# Substitutions in a minibinder against a Hymenobacter STAS/SEC14 protein

The target is a STAS/SEC14 domain-containing protein from Hymenobacter.

Target sequence: MNKLVYPYQKSLYFHNSLANIIEHPCRYVQVEWQPTPMFSASLREVHEQLLQLLKESQLSKVLSDNQMMPAIMPHDQDWLATDWAPRAVQESGYRYCAIINPHDVYNRLATTDLVQRVRGSVALRVSHFQDYDSATRWLLSNTMA

Starting binder: SGERFVFFVYDEEVAENIRDFFIANGASPEEVEISGFVDPVTGRTIYRITVRAEFFGLSDALLDRDFLSDEFRELLRYQFDYYYDNYLRYLQ

Here is the predicted structure of the unmutated complex.
């Protein structure tokens, strides 16, 4: 009999066509974006589910894999910056976001622009990375205090 | 109203000339916004230009302007093509 003991089991919290949300217990929440059409309803559904998980888990850290993510339309960027992000920081313990940059140059610039807008409205620490290892190391180096 | 068209350049003077172009072609000053931020990957300042989507039809005329170098013309064409190619997806 072979007993495999895994120190932490990640779990799929939510899935739609646009993203997976994965909980890493006692560590962080992961969002994996997919290269499918960027419908506003799907995008907003992912963010409302993310907020719900942040509240339930009391985790403060999000790893967002944006490598294959298509561009977010301007009106959804407005919603993220002016509605969702303020609610997420106020209603949960959300404080740290590591972003793995999009491969597409336009998407990377648009993502960077959105982050600057969010930083202007809420106390959220965001850093950009090229790979999972660097993003995860930075994210876990931040204290909850 | 409603929808906006957003694009980026690396030069403040070019951004201001683009703003002046849209104003000369019917946009009010409040309908064309420029803001700057630092790209953490390159360390360069990027200028975001935001204009109402109804002005997208002016993109070919903008690309003909003589204040654009070949480099900036190519950069803008890429961004305008990206917006056009994904336009229907954003509206569905």
């Amino acid at each position: 009999m072979n007993k495999l003991v895994y120190p932490y089991q990640k779990s799929l919290y939510f899935h739609n066509s646009l993203a997976n949300i994965i909980e890493h217990p006692c560590r962080y929440v992961q969002v994996e974006w997919q290269p499918t059409p960027m419908f506003s309803a799907s995008l907003r559904e992912v963010h409302e589910q993310l907020l719900q998980l942040l509240k339930e888990s009391q985790l403060s850290k999000v790893l967002s894999d944006n490598q294959m993510m298509p561009a977010i339309m301007p009106h959804d960027q407005d919603w993220l910056a002016t509605d969702w992000a303020p609610r997420a920081v106020q209603e949960s313990g959300y404080r740290y976001c590591a972003i793995i940059n999009p491969h597409d140059v336009y998407n990377r610039l648009a993502t960077t622009d959105l982050v600057q807008r969010v930083r202007g409205s809420v106390a959220l620490r965001v850093s950009h990375f090229q790979d999972y290892d660097s993003a995860t190391r930075w994210l876990l180096s931040n204290t909850m205090a | 109203s409603g929808e906006r068209f957003v694009f980026f350049v690396y030069d403040e003077e070019v951004a201001e000339n683009i703003r002046d172009f849209f104003i000369a072609n019917g946009a009010s000053p409040e309908e064309v916004e420029i803001s700057g931020f630092v790209d953490p990957v390159t360390g360069r300042t990027i200028y975001r230009i935001t204009v109402r989507a109804e002005f997208f039809g002016l993109s070919d005329a903008l690309l003909d302007r003589d204040f654009l170098s070949d480099e900036f013309r190519e950069l803008l064409r890429y961004q305008f093509d990206y917006y056009y190619d994904n336009y229907l997806r954003y509206l569905q």

All structures and binding effects here are computed, and would take experiments to confirm.

## The binder's N-terminal loop and strands

Q: Binder loop residue E3 lies against target H75 and hydrogen-bonds to it. What does E3Y do?

A: Predicted affinity falls sharply, and the mutant cannot be placed reliably on the target. A bulky, neutral ring is probably a poor stand-in for a carboxylate accepting a hydrogen bond from histidine.

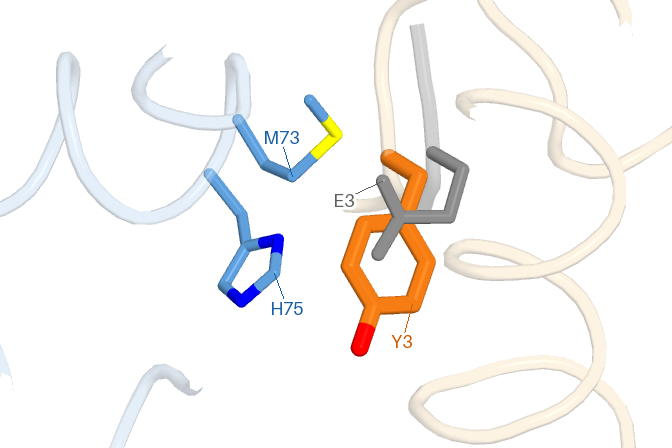
E3Y near target M73 and H75, with the old side chain gray, the new one orange and target residues blue. The close-ups each come from a single predicted structure, whose polar contacts are dashed; the description keeps to bonds found in a majority of the models.

Q: In the binder's first strand, R4 touches target P74 and forms a salt bridge with D78, while terminal Q92 has no lasting contact. How does R4L+Q92F compare?

A: Predicted binding is essentially unchanged, so the starting design remains the parent. L4 keeps the P74 contact without the salt bridge, F92 finds no partner, and binder F37 loses target Q116. The salt bridge appears dispensable.

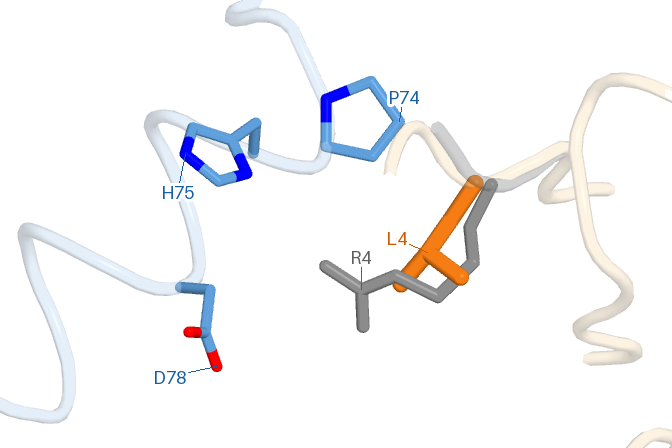
R4L beside target P74, H75 and D78.

Q: First-strand F8 rests on the target helix at Y106, L109, A110 and D113; second-strand V38 grazes target T112 and Q116. What follows from F8Y+V38I?

A: The modelled interaction gets stronger, and this mutant becomes the parent. Y8 retains all the ring's contacts and adds a hydrogen bond to target D113, while I38 stays marginal. The hydroxyl is the likelier cause, though neither substitution is tested alone.

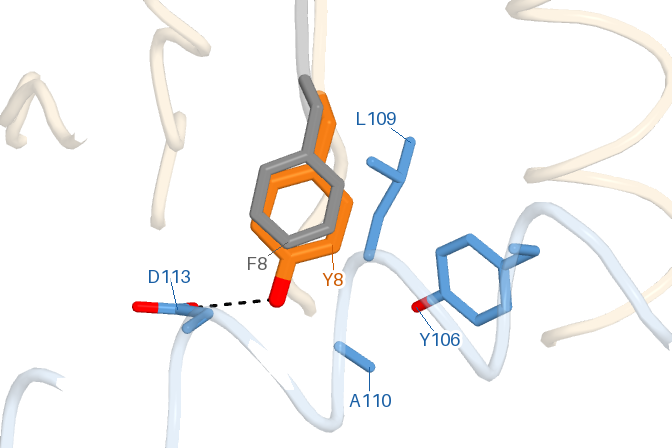
F8Y against target Y106, L109, A110 and D113.

Q: Second-strand D39 pairs with target R108, and third-helix Y87 sits against target M73 and P74. What happens with D39G+Y87Q?

A: This is a far poorer predicted binder, with no dependable binding arrangement. Glycine removes a charge partner and may loosen the strand, while glutamine gives up an aromatic surface. Either could be responsible.

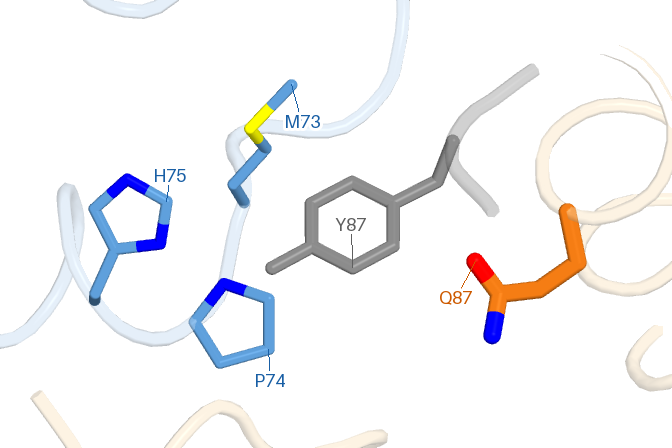
Y87Q near target M73, P74 and H75, overlaid on the parent's pose.

Q: Y8 hydrogen-bonds to target D113, and second-strand F37 covers target T112, D113 and Q116. How does Y8F+F37H fare?

A: The modelled interaction gets much weaker, and its geometry becomes uncertain. The starting design tolerates F8, so suspicion falls on the smaller, more polar H37, or on the combination.

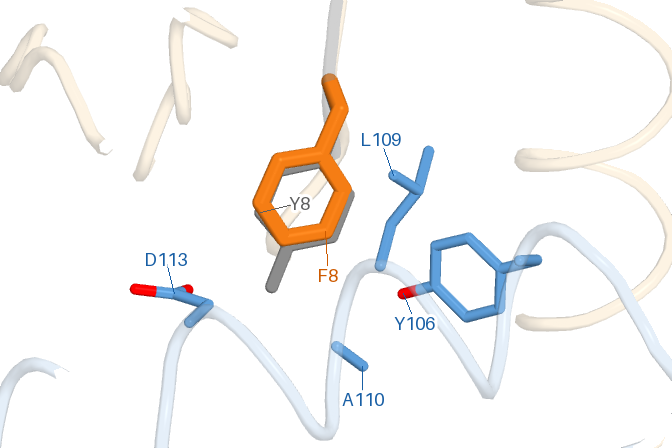
Y8F by target Y106, L109, A110 and D113, overlaid on the parent's pose.

## Where the strands and third helix meet the target

Q: In this parent, R4 only brushes target P74, and third-helix Y90 contacts target P37. What is expected of R4V+Y90S?

A: The pair is predicted to diminish binding greatly. V4 contacts P74 and S90 just reaches target F39, but the binder shifts: E3 loses its hydrogen bond to target H75, and Y82 leaves target D104 and Y106. Since leucine is tolerated at position 4, losing the Y90 ring may matter more, although valine's branching could contribute.

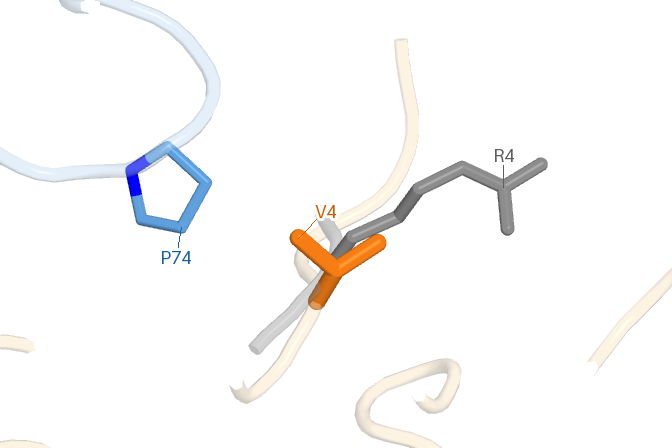
R4V next to target P74.

Q: Third-strand T50 has no regular target partner. Third-helix Y82 touches target A71, D104 and Y106, and hydrogen-bonds to the A71 backbone. What about T50D+Y82K?

A: Predicted affinity rises, and both substitutions enter the parent. K82 gives up A71 but forms a salt bridge with target D104 while still touching Y106. Charge pairing plausibly helps, though D50, which makes no steady contact, could act indirectly.

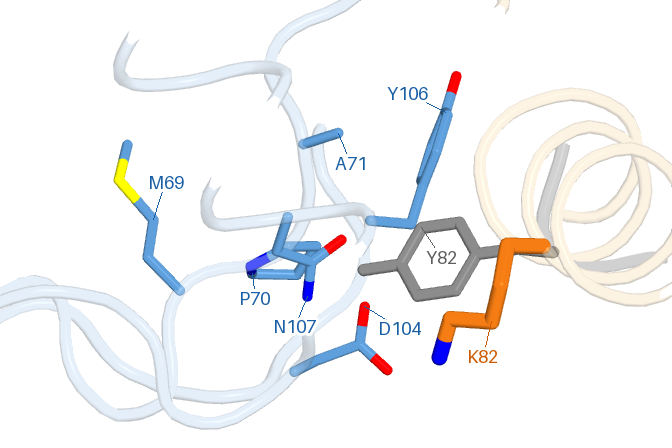
Y82K among target residues including A71, D104 and Y106.

Q: E3 touches target M73 and hydrogen-bonds to H75. Third-strand R48 forms a salt bridge with target D113, close to the like-charged R117. What does E3R+R48T do?

A: Predicted affinity drops steeply, and no trustworthy pose emerges. Arginine cannot replace E3 as a hydrogen-bond acceptor, and threonine removes the salt bridge along with any repulsion. Both losses may count.

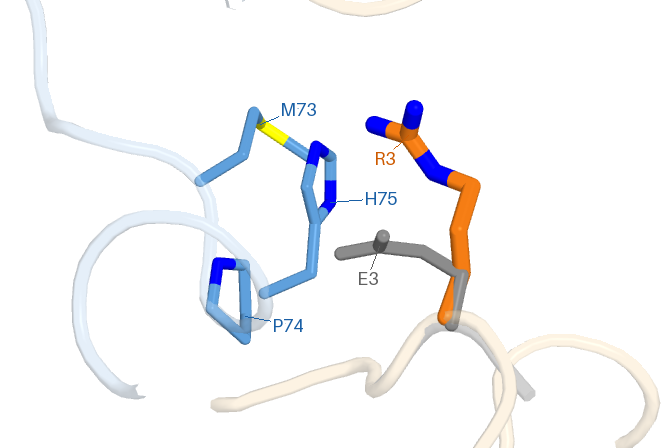
E3R near target M73, P74 and H75, overlaid on the parent's pose.

Q: Third-strand I49 makes no sustained target contact. How does I49V compare with the parent?

A: It is a poorer predicted binder. V49 also stays clear of the target, and binder D39 gains a contact with target L109, so contacts do not explain the decline. The missing methyl group may loosen the binder's own packing.

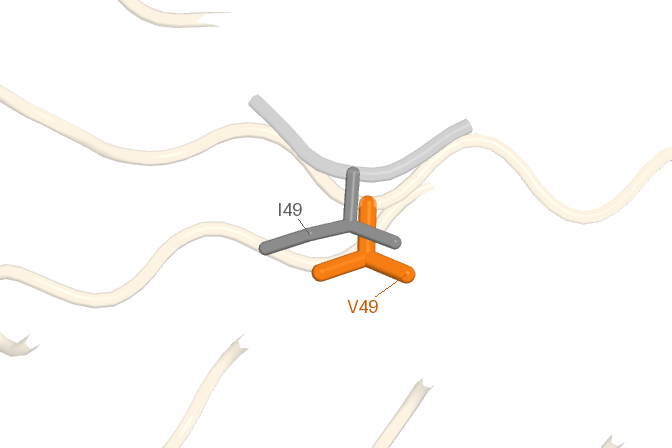
I49V, with no target residue close enough to draw.

## Along the third helix

Q: Binder Y87 now makes only glancing contact with target M73. What is the effect of Y87E?

A: The modelled interaction gets far weaker, even though E87 lies against M73 and binder D39 picks up target L109. A carboxylate probably suits this nonpolar neighbor badly, or the ring may support the binder's fold. Either reading also fits the earlier Y87Q mutant.

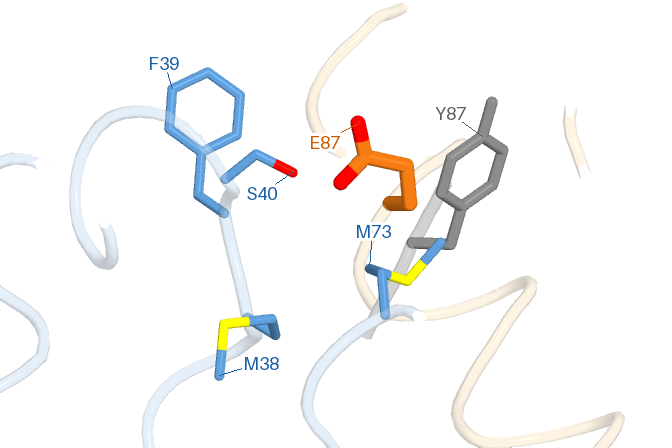
Y87E near target M38, F39, S40 and M73, with the parent overlaid on the new pose.

Q: Binder Y83 lightly touches target M73 and Y106. What does Y83L bring?

A: It is predicted to boost binding and is carried forward. L83 only skims Y106. Elsewhere, binder R4 trades target P74 for a salt bridge with D78, and binder R89 gains target F39. The smaller side chain may let the binder settle better.

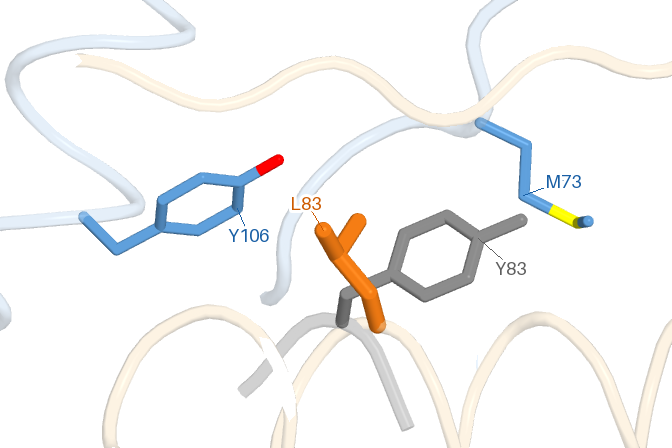
Y83L beside target M73 and Y106.

Q: Second-helix L62 lacks a steady target contact, while third-helix N86 grazes target A71 and M73. How does L62V+N86Y turn out?

A: Predicted affinity falls a long way. V62 remains out of contact and Y86 presses on A71 and M73, but binder E3 loses target H75, and binder Y78 loses its hydrogen bond to target D104. The larger ring may displace these polar contacts, or V62 may disturb the fold.

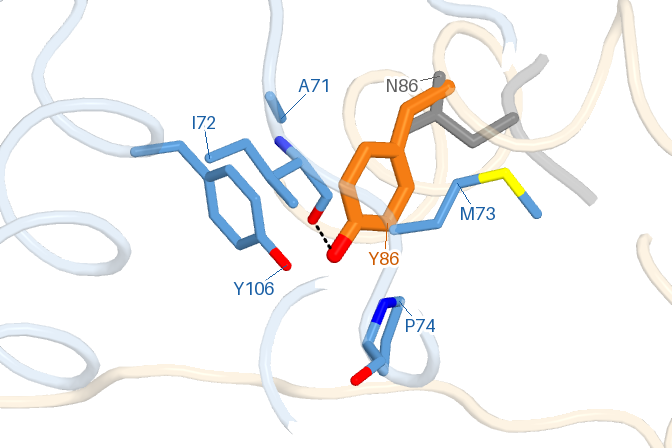
N86Y among target A71, I72, M73, P74 and Y106.

## The second helix, loops and helix rim

Q: Neither the binder's terminal S1 nor its second-helix D64 consistently touches the target. What happens with S1D+D64E?

A: The result is a much poorer predicted binder whose placement is unreliable. The parent's contacts offer no explanation.

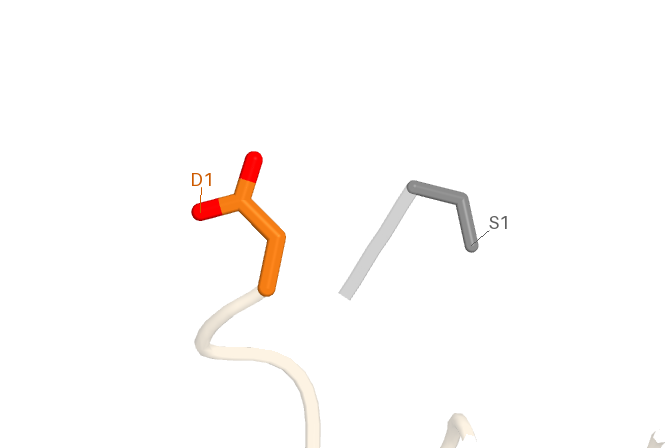
S1D overlaid on the parent's pose, with no target residue near enough to show.

Q: Binder L62 and loop residue S69 both lack persistent target contacts. How does L62V+S69T fare?

A: The modelled interaction weakens drastically, leaving no credible pose. Both mutants containing L62V suffer, perhaps because valine supports a helix less well than leucine, but its effect is never isolated.

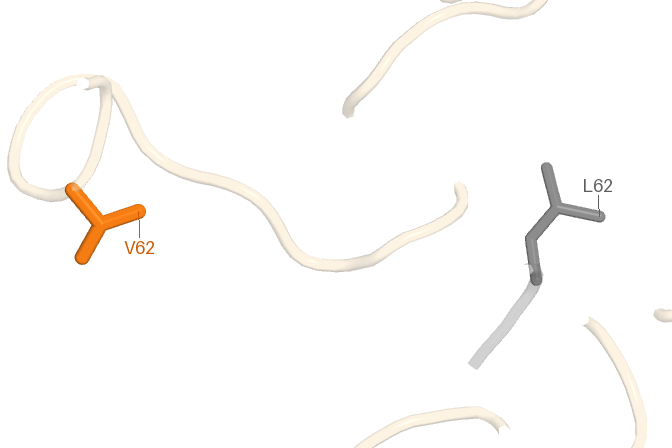
L62V overlaid on the parent's pose, with no target residue within drawing range.

Q: Second-helix E54 has no stable partner on the target. What does the charge reversal E54R do?

A: Predicted affinity holds about level, and the parent is kept. R54 finds no partner either, though binder R4 regains target P74. The charge probably lies too far from the interface to matter.

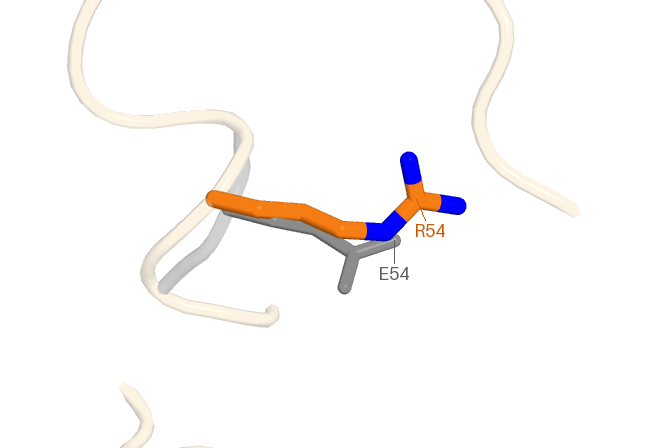
E54R, with no target residue nearby to draw.

Q: K82 pairs with target D104 and touches Y106; third-helix R89 rests on target P37 and F39. What comes of K82Y+R89Y?

A: Predicted binding changes little, and the parent stays. Y82 contacts target A71, D104, Y106 and N107, hydrogen-bonding to N107 and the A71 backbone, and binder L83 sits closer against Y106. However, Y89 makes no lasting contact, and the salt bridges from positions 4 and 82 disappear. Gains and losses may cancel, so lysine is not clearly superior at 82.

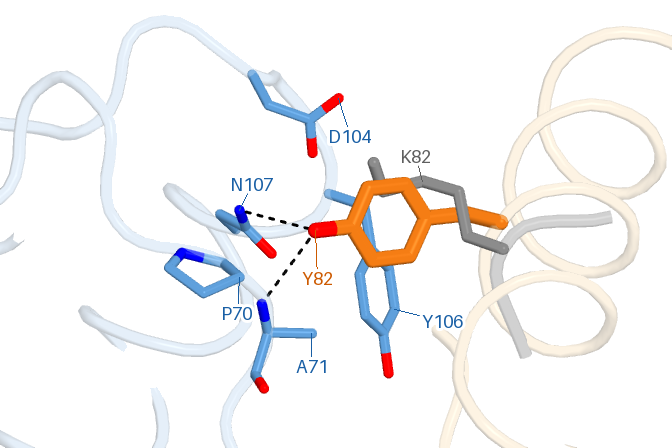
K82Y among target P70, A71, D104, Y106 and N107.

## The interface as a whole

The best design carries F8Y+V38I+T50D+Y82K+Y83L. It is a far better predicted binder than the start, with a confidently modelled interface.

Final binder: SGERFVFYVYDEEVAENIRDFFIANGASPEEVEISGFIDPVTGRTIYRIDVRAEFFGLSDALLDRDFLSDEFRELLRYQFDKLYDNYLRYLQ

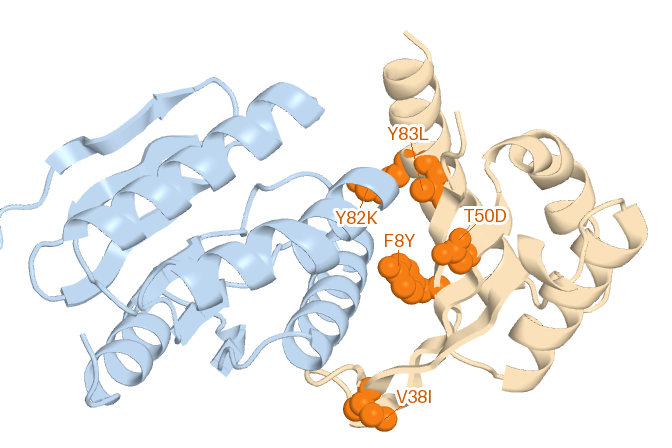
The final complex, with the target pale blue, the binder pale orange and the changed side chains as orange spheres.

The predictions favor covering the target helix from Y106 to Q116 with nonpolar and aromatic binder residues: Y8, F37, P40, V41 and I46. Binder V6 adds packing against target P74 and a backbone hydrogen bond to Y106, which binder Q79 also touches.

Around this patch, they favor complementary polar groups: binder E3 for target H75, D39 for R108, R48 and the Y8 hydroxyl for D113, and Y78 with K82 for D104. Tyrosine also appears workable at binder position 82, and the R4 salt bridge seems optional.

On the third helix, the models prefer leucine to tyrosine at 83 and support keeping aromatic Y87 and Y90 near the target's M73 loop. They disfavor tyrosine at 3, glutamate at 87 and valine at 49, and, less certainly, a bulky residue at 86 or valine at 62. Even positions away from the target can carry a predicted cost when changed.